Nanobody variants against holo-[acyl-carrier-protein] synthase

The target is holo-[acyl-carrier-protein] synthase from the Terrabacteria group.

Target sequence: MITGIGVDIVDLARFDRAITRTPKLVPRLFAESERDLPLHSLAARFAAKEAVIKALGRADVVRAIDIEVVSDEHGNPSLHLHGAVAELAAQRGIRHWHLTMTHDAGVACAFVVAETEDAR

Starting nanobody, numbered sequentially along the chain: QVQLVESGGGVVQPGRSLRLSCAASGFTSMLTEMGWYRQAPGKQRELVASIIVIVGDTNYADSVKGRFTISRDNSKNTMYLQMNSLKPEDTAVYYCAKAPLLRAGGRIYWGQGTQVTVSS

In silico complex, binder last:
């Protein structure tokens, strides 16, 4: 059963300006594994983190670095949750996360679906 | 819903000080910029000071540098503007604002405003 959906769109030019003017944002927002990625990949990952928060409906216990996007050897993204975010997802019975990301027309976009177990 | 409530405005003589407060509630984004804007009669609304909440980086309009200080407590949903050495040209309605820093087309949330009058 789908219990949450989140989508977010990040303006690439704004993102570029923000991290250029405030480099401290990168280590605050991105896991160490994510930090060396190109601009559009970082922007898409930020959109994914915001989409997870929207799917959960809560932001008060969430650190951005605890929502990690990991790519496999073929470039397919998946969500790895840590800390309080992982605990909240488990408390809500969320077993599966689905993620897709794209960039085009000057923006990065991420779409996230949260599912409980197959039981009703 | 996002609510922003300003306080601390008033009527003061030139050279005196005021401290504005902005209490914020209801928010779902990991990355925000908060700020103070002001609007004098017949003029456009202008940025006075801003802060990127997660890292504490600040920005000031040239006209207030050295006189005004924006701050926020890490544990509070309250932002402050300390206004020293007030001049008649600082007379305006002061608005608290909150915006997602990186979101394309993101909504800016405004308070109702608080009047600051510096009588000469």
């Amino acid at each position: 059963m789908i219990t949450g959906i989140g989508v977010d769109i990040v303006d690439l030019a704004r993102f570029d300006r923000a991290i250029t003017r405030t480099p401290k944002l990168v280590p605050r927002l991105f896991a160490e594994s994510e930090r060396d990625l190109p601009l559009h990949s970082l922007a898409a990952r930020f959109a994914a983190k915001e989409a997870v928060i929207k799917a959960l409906g809560r932001a008060d216990v969430v650190r951005a670095i605890d929502i990690e996007v990991v790519s496999d050897e073929h470039g397919n993204p998946s969500l790895h949750l840590h800390g309080a975010v992982a605990e909240l997802a488990a408390q809500r019975g969320i077993r599966h996360w689905h993620l897709t990301m794209t960039h085009d027309a000057g923006v990065a976009c991420a779409f996230v679906v949260a599912e409980t177990e197959d039981a009703r | 819903q996002v609510q922003l409530v300003e306080s601390g405005g008033g009527v003061v003589q030139p050279g005196r000080s005021l401290r504005l407060s902005c209490a914020a509630s209801g928010f779902t984004s990991m990355l925000t910029e908060m700020g103070w804007y002001r609007q004098a009669p017949g003029k456009q609304r202008e940025l006075v000071a801003s802060i990127i909440v997660i890292v504490g980086d600040t920005n000031y309009a040239d006209s207030v540098k050295g006189r005004f200080t924006i701050s926020r407590d890490n544990s509070k949903n309250t932002m402050y503007l300390q206004m020293n050495s007030l001049k008649p040209e600082d007379t305006a309605v002061y608005y608290c604002a909150k915006a997602p820093l990186l979101r394309a087309g993101g909504r800016i949330y405004w308070g109702q405003g608080t009047q600051v009058t510096v009588s000469s």

All structures and changes in binding described here are computed predictions, not measurements.

The first step swaps F to Y at position 27, in the binder's CDR1, and is expected to help a great deal. The phenylalanine has no steady contact with the target. The tyrosine hydrogen bonds to target E50 and rests against I53 on the same helix. The added hydroxyl probably gives the ring an anchor on the carboxylate, holding it beside a nonpolar neighbor. This variant becomes the running best.

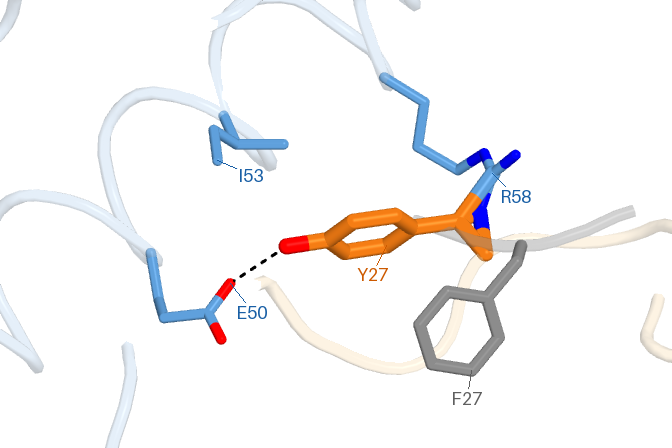
F to Y at binder position 27, with the old side chain in gray, the new one in orange and target E50, I53 and R58 in blue. Only one of the repeated predictions is pictured each time, with dashes for its possible hydrogen bonds; the discussion ignores those that don't recur across predictions.

Two CDR1 swaps come next, G to L at position 26 and L to F at position 31. Together they are expected to hurt badly. In the running best, binder G26 has no lasting contact, while L31 lies against target L25 and F46. The variant cannot be placed on the target with confidence, so its contacts are unknown. A ring may crowd position 31, or the loop may need glycine's flexibility. Neither swap is kept.

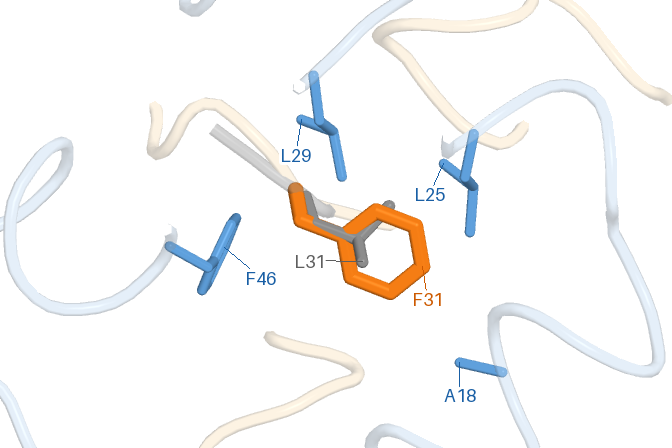
L to F at binder position 31, with target A18, L25, L29 and F46.

In CDR3, A to E at position 99 is expected to help. The alanine does not engage the target, whereas the longer, negatively charged glutamate forms a salt bridge with target R14. Binder E33 also gains a salt bridge, with target R21. Both arginines lie along one helix, which seems to suit acidic partners. E99 joins Y27 in the running best.

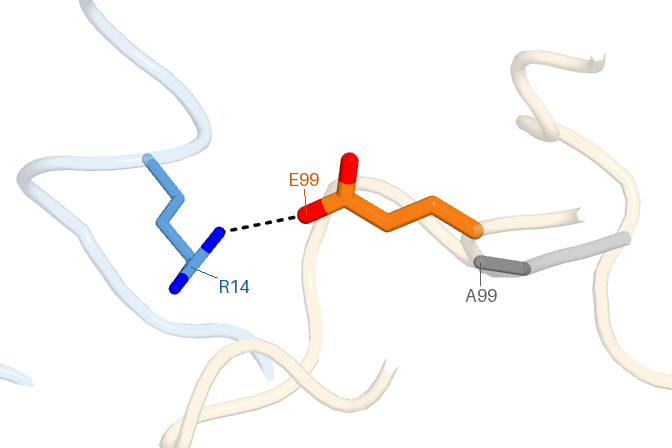
A to E at binder position 99, with target R14.

Swapping Y to R at position 27 is expected to hurt. The tyrosine hydrogen bonds to target E50 and, in the running best, touches both I53 and A59. Arginine makes a salt bridge with E50 and still reaches A59, but gives up I53. Pairing the charges apparently does not make up for the fit of the aromatic ring. Y27 stays.

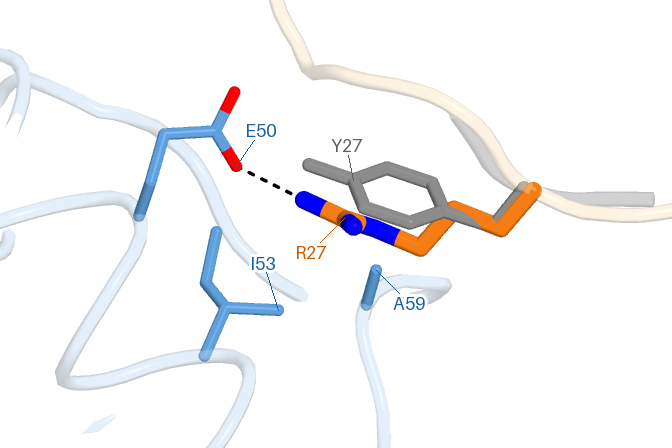
Y to R at binder position 27, with target E50, I53 and A59.

The next step combines Y to L at position 27 with S to D at position 29, and is expected to hurt severely. Leucine holds none of the tyrosine's contacts. Aspartate replaces the serine's hydrogen bond to target E50 with a negative charge close to that same carboxylate. Farther off, the salt bridges from binder D57 to target K24 and from binder E99 to target R14 disappear. Either swap could be responsible, and both are dropped.

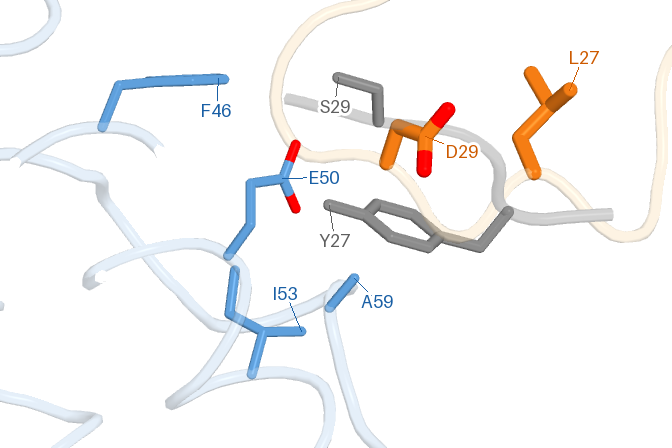
Y to L at binder position 27 and S to D at position 29, with target F46, E50, I53 and A59.

Taken alone, S to D at position 29 is also expected to hurt severely. Again a hydroxyl that bonds to target E50 gives way to a carboxylate that probably repels it. Binder L102 also loses its packing against target V10 and R14. The aspartate is therefore enough for a large predicted loss even with Y27 present, which leaves the separate cost of leucine at 27 unresolved. The running best keeps S29.

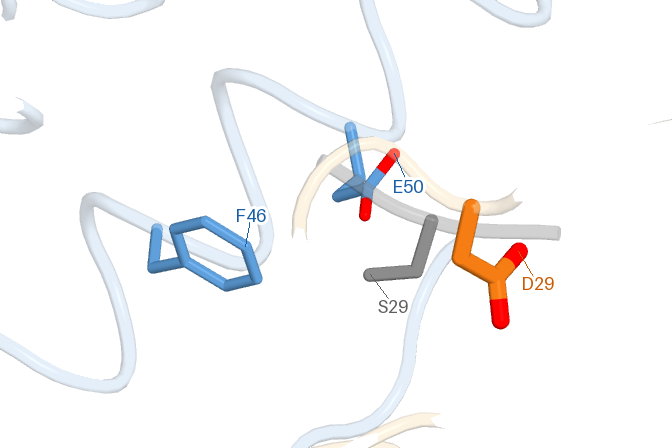
S to D at binder position 29, with target F46 and E50.

E to Y at position 33, in CDR1, comes with L to W at position 102, in CDR3. The pair is expected to hurt a great deal. Y33 loses the salt bridge to target R21 and finds no replacement. W102 keeps the leucine's backbone bond to target D11 and its packing against V10 and F46, and adds hydrogen bonds to D8 and the I9 backbone, but leaves R14 and F15. Binder M30 also loses its contact with target K49 and its backbone bond to E50. The missing charge, the bulky indole or both may outweigh the new bonds. The pair is set aside.

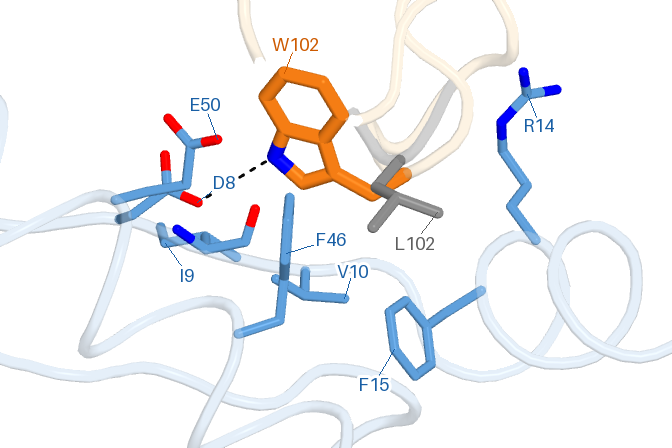
L to W at binder position 102, with target D8, I9, V10, R14, F15, F46 and E50.

Changing E to G at position 99 is expected to hurt sharply. Glycine has no side chain to pair with target R14, and the bridge between binder E33 and target R21 goes too, mirroring the earlier gain of both. Binder L102 also loses its backbone bond to target D11. Beyond removing the charge, glycine may loosen the base of CDR3. E99 is retained.

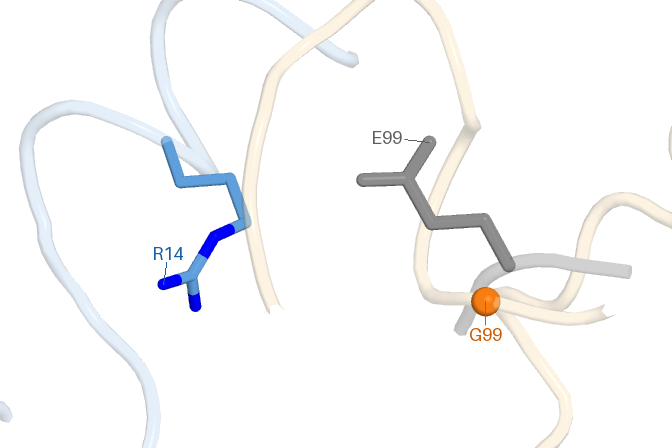
E to G at binder position 99, with target R14.

R to L at position 103, in CDR3, is expected to make little difference. Both residues hydrogen bond to target R14 through the binder's backbone, which may explain the tolerance. Leucine removes a positive charge from the vicinity of target K54, but that brings no evident benefit. The running best keeps R103.

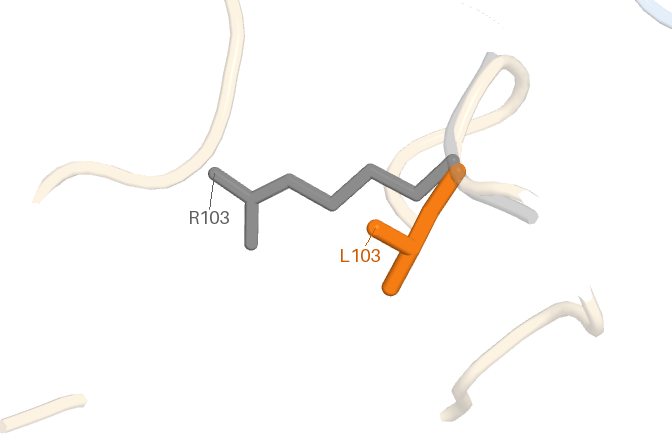
R to L at binder position 103, with no target residue near enough to be drawn.

Farther along CDR3, G to A at position 106 is expected to neither help nor hurt. Either residue only grazes target R14. Elsewhere, the backbones of binder L101 and A104 gain hydrogen bonds to target R14 and I9 respectively, while binder L102 slips away from target V10 and R14. These shifts may offset each other, and the swap is not carried forward.

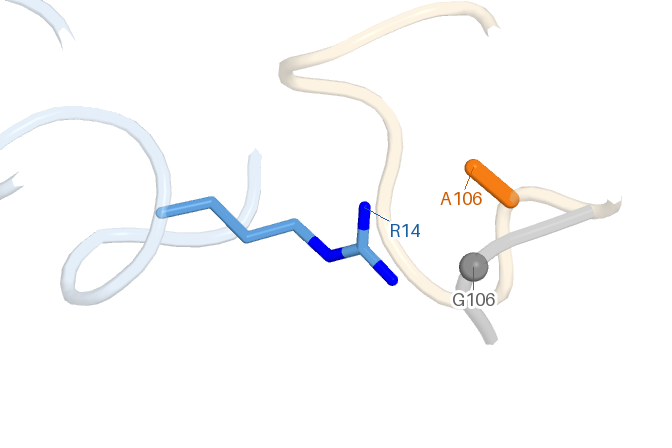
G to A at binder position 106 beside target R14, with the old binder laid onto the new pose.

The following step puts two prolines in CDR3, E to P at position 99 and A to P at position 104, and is expected to hurt. Where A104 only brushes target D11, P104 sits against the strand residues I9, V10, D11 and V107. However, P99 cannot keep the salt bridge to target R14, and binder Y27 loses its hold on target E50, I53 and A59. The added packing seems insufficient to cover those losses, though P104 is not tested alone. Neither proline is kept.

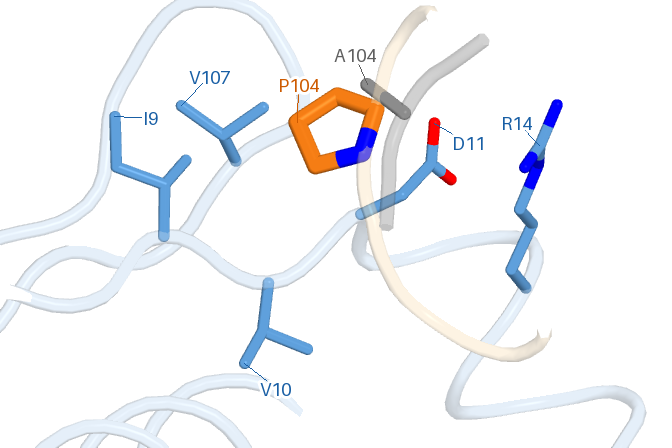
A to P at binder position 104, with target I9, V10, D11, R14 and V107.

Back in CDR1, Y to N at position 27 is expected to hurt greatly. Asparagine can donate a hydrogen bond, yet it keeps none of the tyrosine's contacts with target E50, I53 and A59. It is probably too short to reach. Together with the phenylalanine and arginine results, this suggests that the site favors a donor at the tip of a long, flat side chain. Y27 remains.

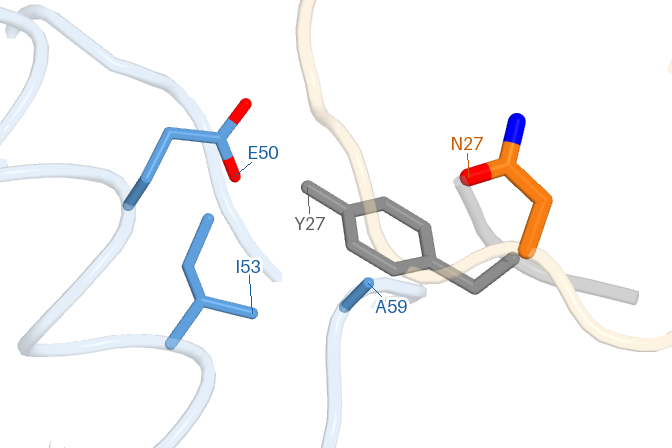
Y to N at binder position 27, with target E50, I53 and A59.

L to V at position 31 and L to M at position 102, made together, are expected to help. V31 keeps the leucine's contacts with target L25 and F46 and adds L29. M102 retains the backbone bond to target D11 and the packing against F15 and F46, trading V10 and R14 for A18. The backbones of binder P100 and L101 gain hydrogen bonds to target R14, and that of binder A104 bonds to target I9. A compact valine and a flexible methionine may fit better around target F46, but their contributions cannot be separated. Both enter the running best.

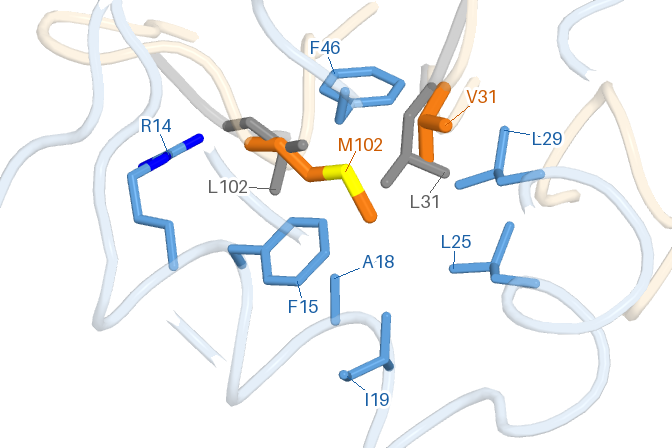
L to V at binder position 31 and L to M at position 102, with target R14, F15, A18, I19, L25, L29 and F46.

On this background, G to A at position 106 is again expected to leave binding about the same. The position still makes only glancing contact with target R14, so the added methyl seems to have little to rest against. Binder D57 loses its packing against target K24, and binder R103 its backbone bond to target R14, at no clear cost. G106 stays.

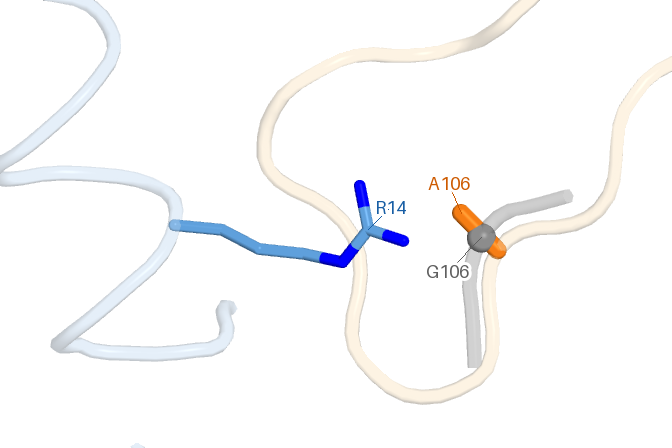
G to A at binder position 106, with target R14.

Next is L to Q at position 101, in CDR3, which is expected to hurt heavily. The leucine's backbone hydrogen bonds to target R14, whereas glutamine hardly meets that residue. In CDR1, binder Y27 also loses its contacts with target E50, I53 and A59. The local contacts do not explain so wide an effect, though the leucine side chain may help hold the binder's loops in shape. The running best keeps L101.

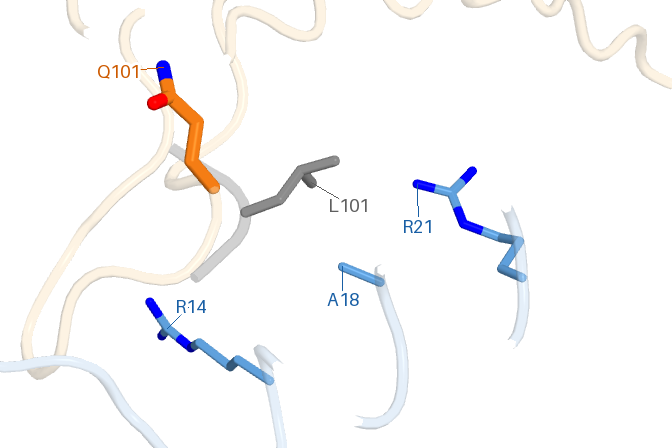
L to Q at binder position 101, with target R14, A18 and R21.

Pairing Y to L at position 27 with V to I at position 55, in CDR2, is expected to hurt a great deal. As before, L27 makes no stable contact in place of the tyrosine's. I55 keeps the valine's packing against target L25 and R28 and exchanges K24 for T22. The salt bridge from binder E99 to target R14 is also lost. The other results at position 27 make the missing tyrosine the likelier cause, but the isoleucine's own effect is unknown. Both swaps are discarded.

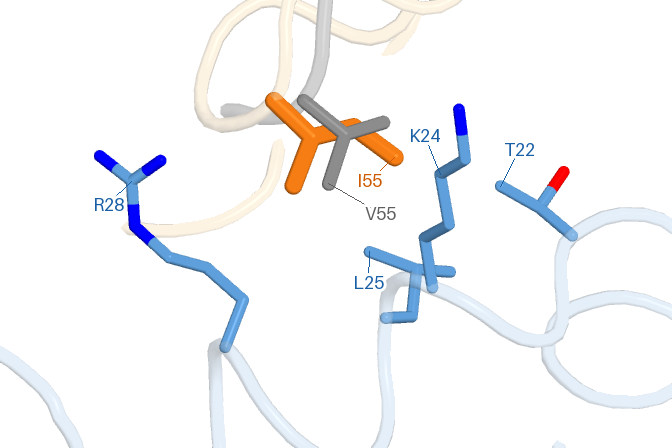
V to I at binder position 55, with target T22, K24, L25 and R28.

Also in CDR2, I to D at position 52 is expected to hurt. Isoleucine rests against target T22, while aspartate only skims target L25. Its neighbors shift as well: binder V55 leaves target R28 for T22, and binder D57 loses both its packing and its salt bridge with target K24. A charged group in place of a nonpolar one probably unsettles how the loop sits. I52 is retained.

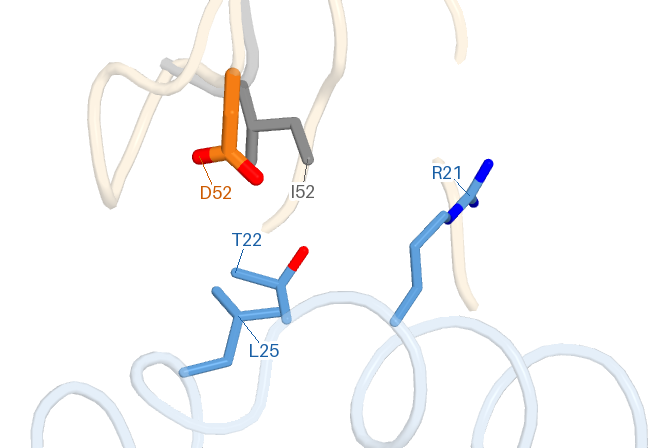
I to D at binder position 52, with target R21, T22 and L25.

The best design overall carries F to Y at position 27, L to V at position 31, A to E at position 99 and L to M at position 102. It is predicted to bind far better than the starting nanobody, and its interface is modelled with confidence.

Final sequence: QVQLVESGGGVVQPGRSLRLSCAASGYTSMVTEMGWYRQAPGKQRELVASIIVIVGDTNYADSVKGRFTISRDNSKNTMYLQMNSLKPEDTAVYYCAKEPLMRAGGRIYWGQGTQVTVSS

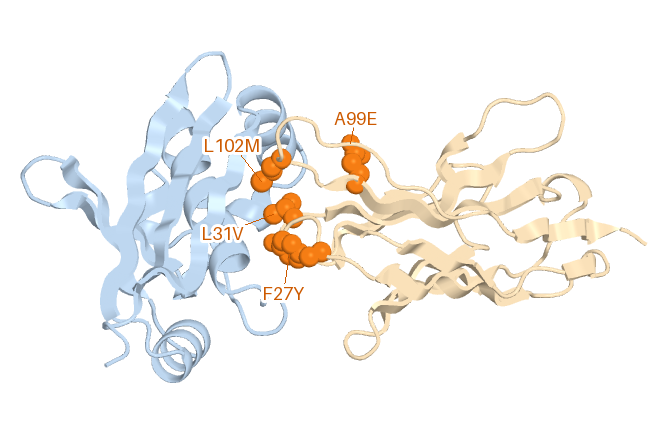
The whole final complex, with the target in pale blue, the binder in pale orange and the side chains that differ from the start as orange spheres.

Against this target, the predictions favor neutral hydrogen bond donors around its E50. At binder position 27 that means tyrosine, which also covers target I53 and A59. Arginine does worse there, and phenylalanine and asparagine much worse. At position 29 it means serine, with aspartate to be avoided. The nonpolar surface around target F46 is best served by binder V31 and M102, which are supported as a pair, alongside M30, which packs broadly but is never varied. Large aromatics at 31 or 102 appear only in double swaps that fare badly, so they warrant caution.

The predictions also favor acidic binder residues opposite the target's basic ones: E99 with R14, E33 with R21 and D57 with K24, with direct support from single swaps only for E99. They favor keeping nonpolar I52 and L101 in the binder, since the polar replacements tried disturb contacts beyond their own sites. Binder positions 103 and 106 tolerate the swaps tested. An added contact is unlikely to pay if it costs the tyrosine's hold on target E50 or the salt bridges along the helix bearing target R14 and R21.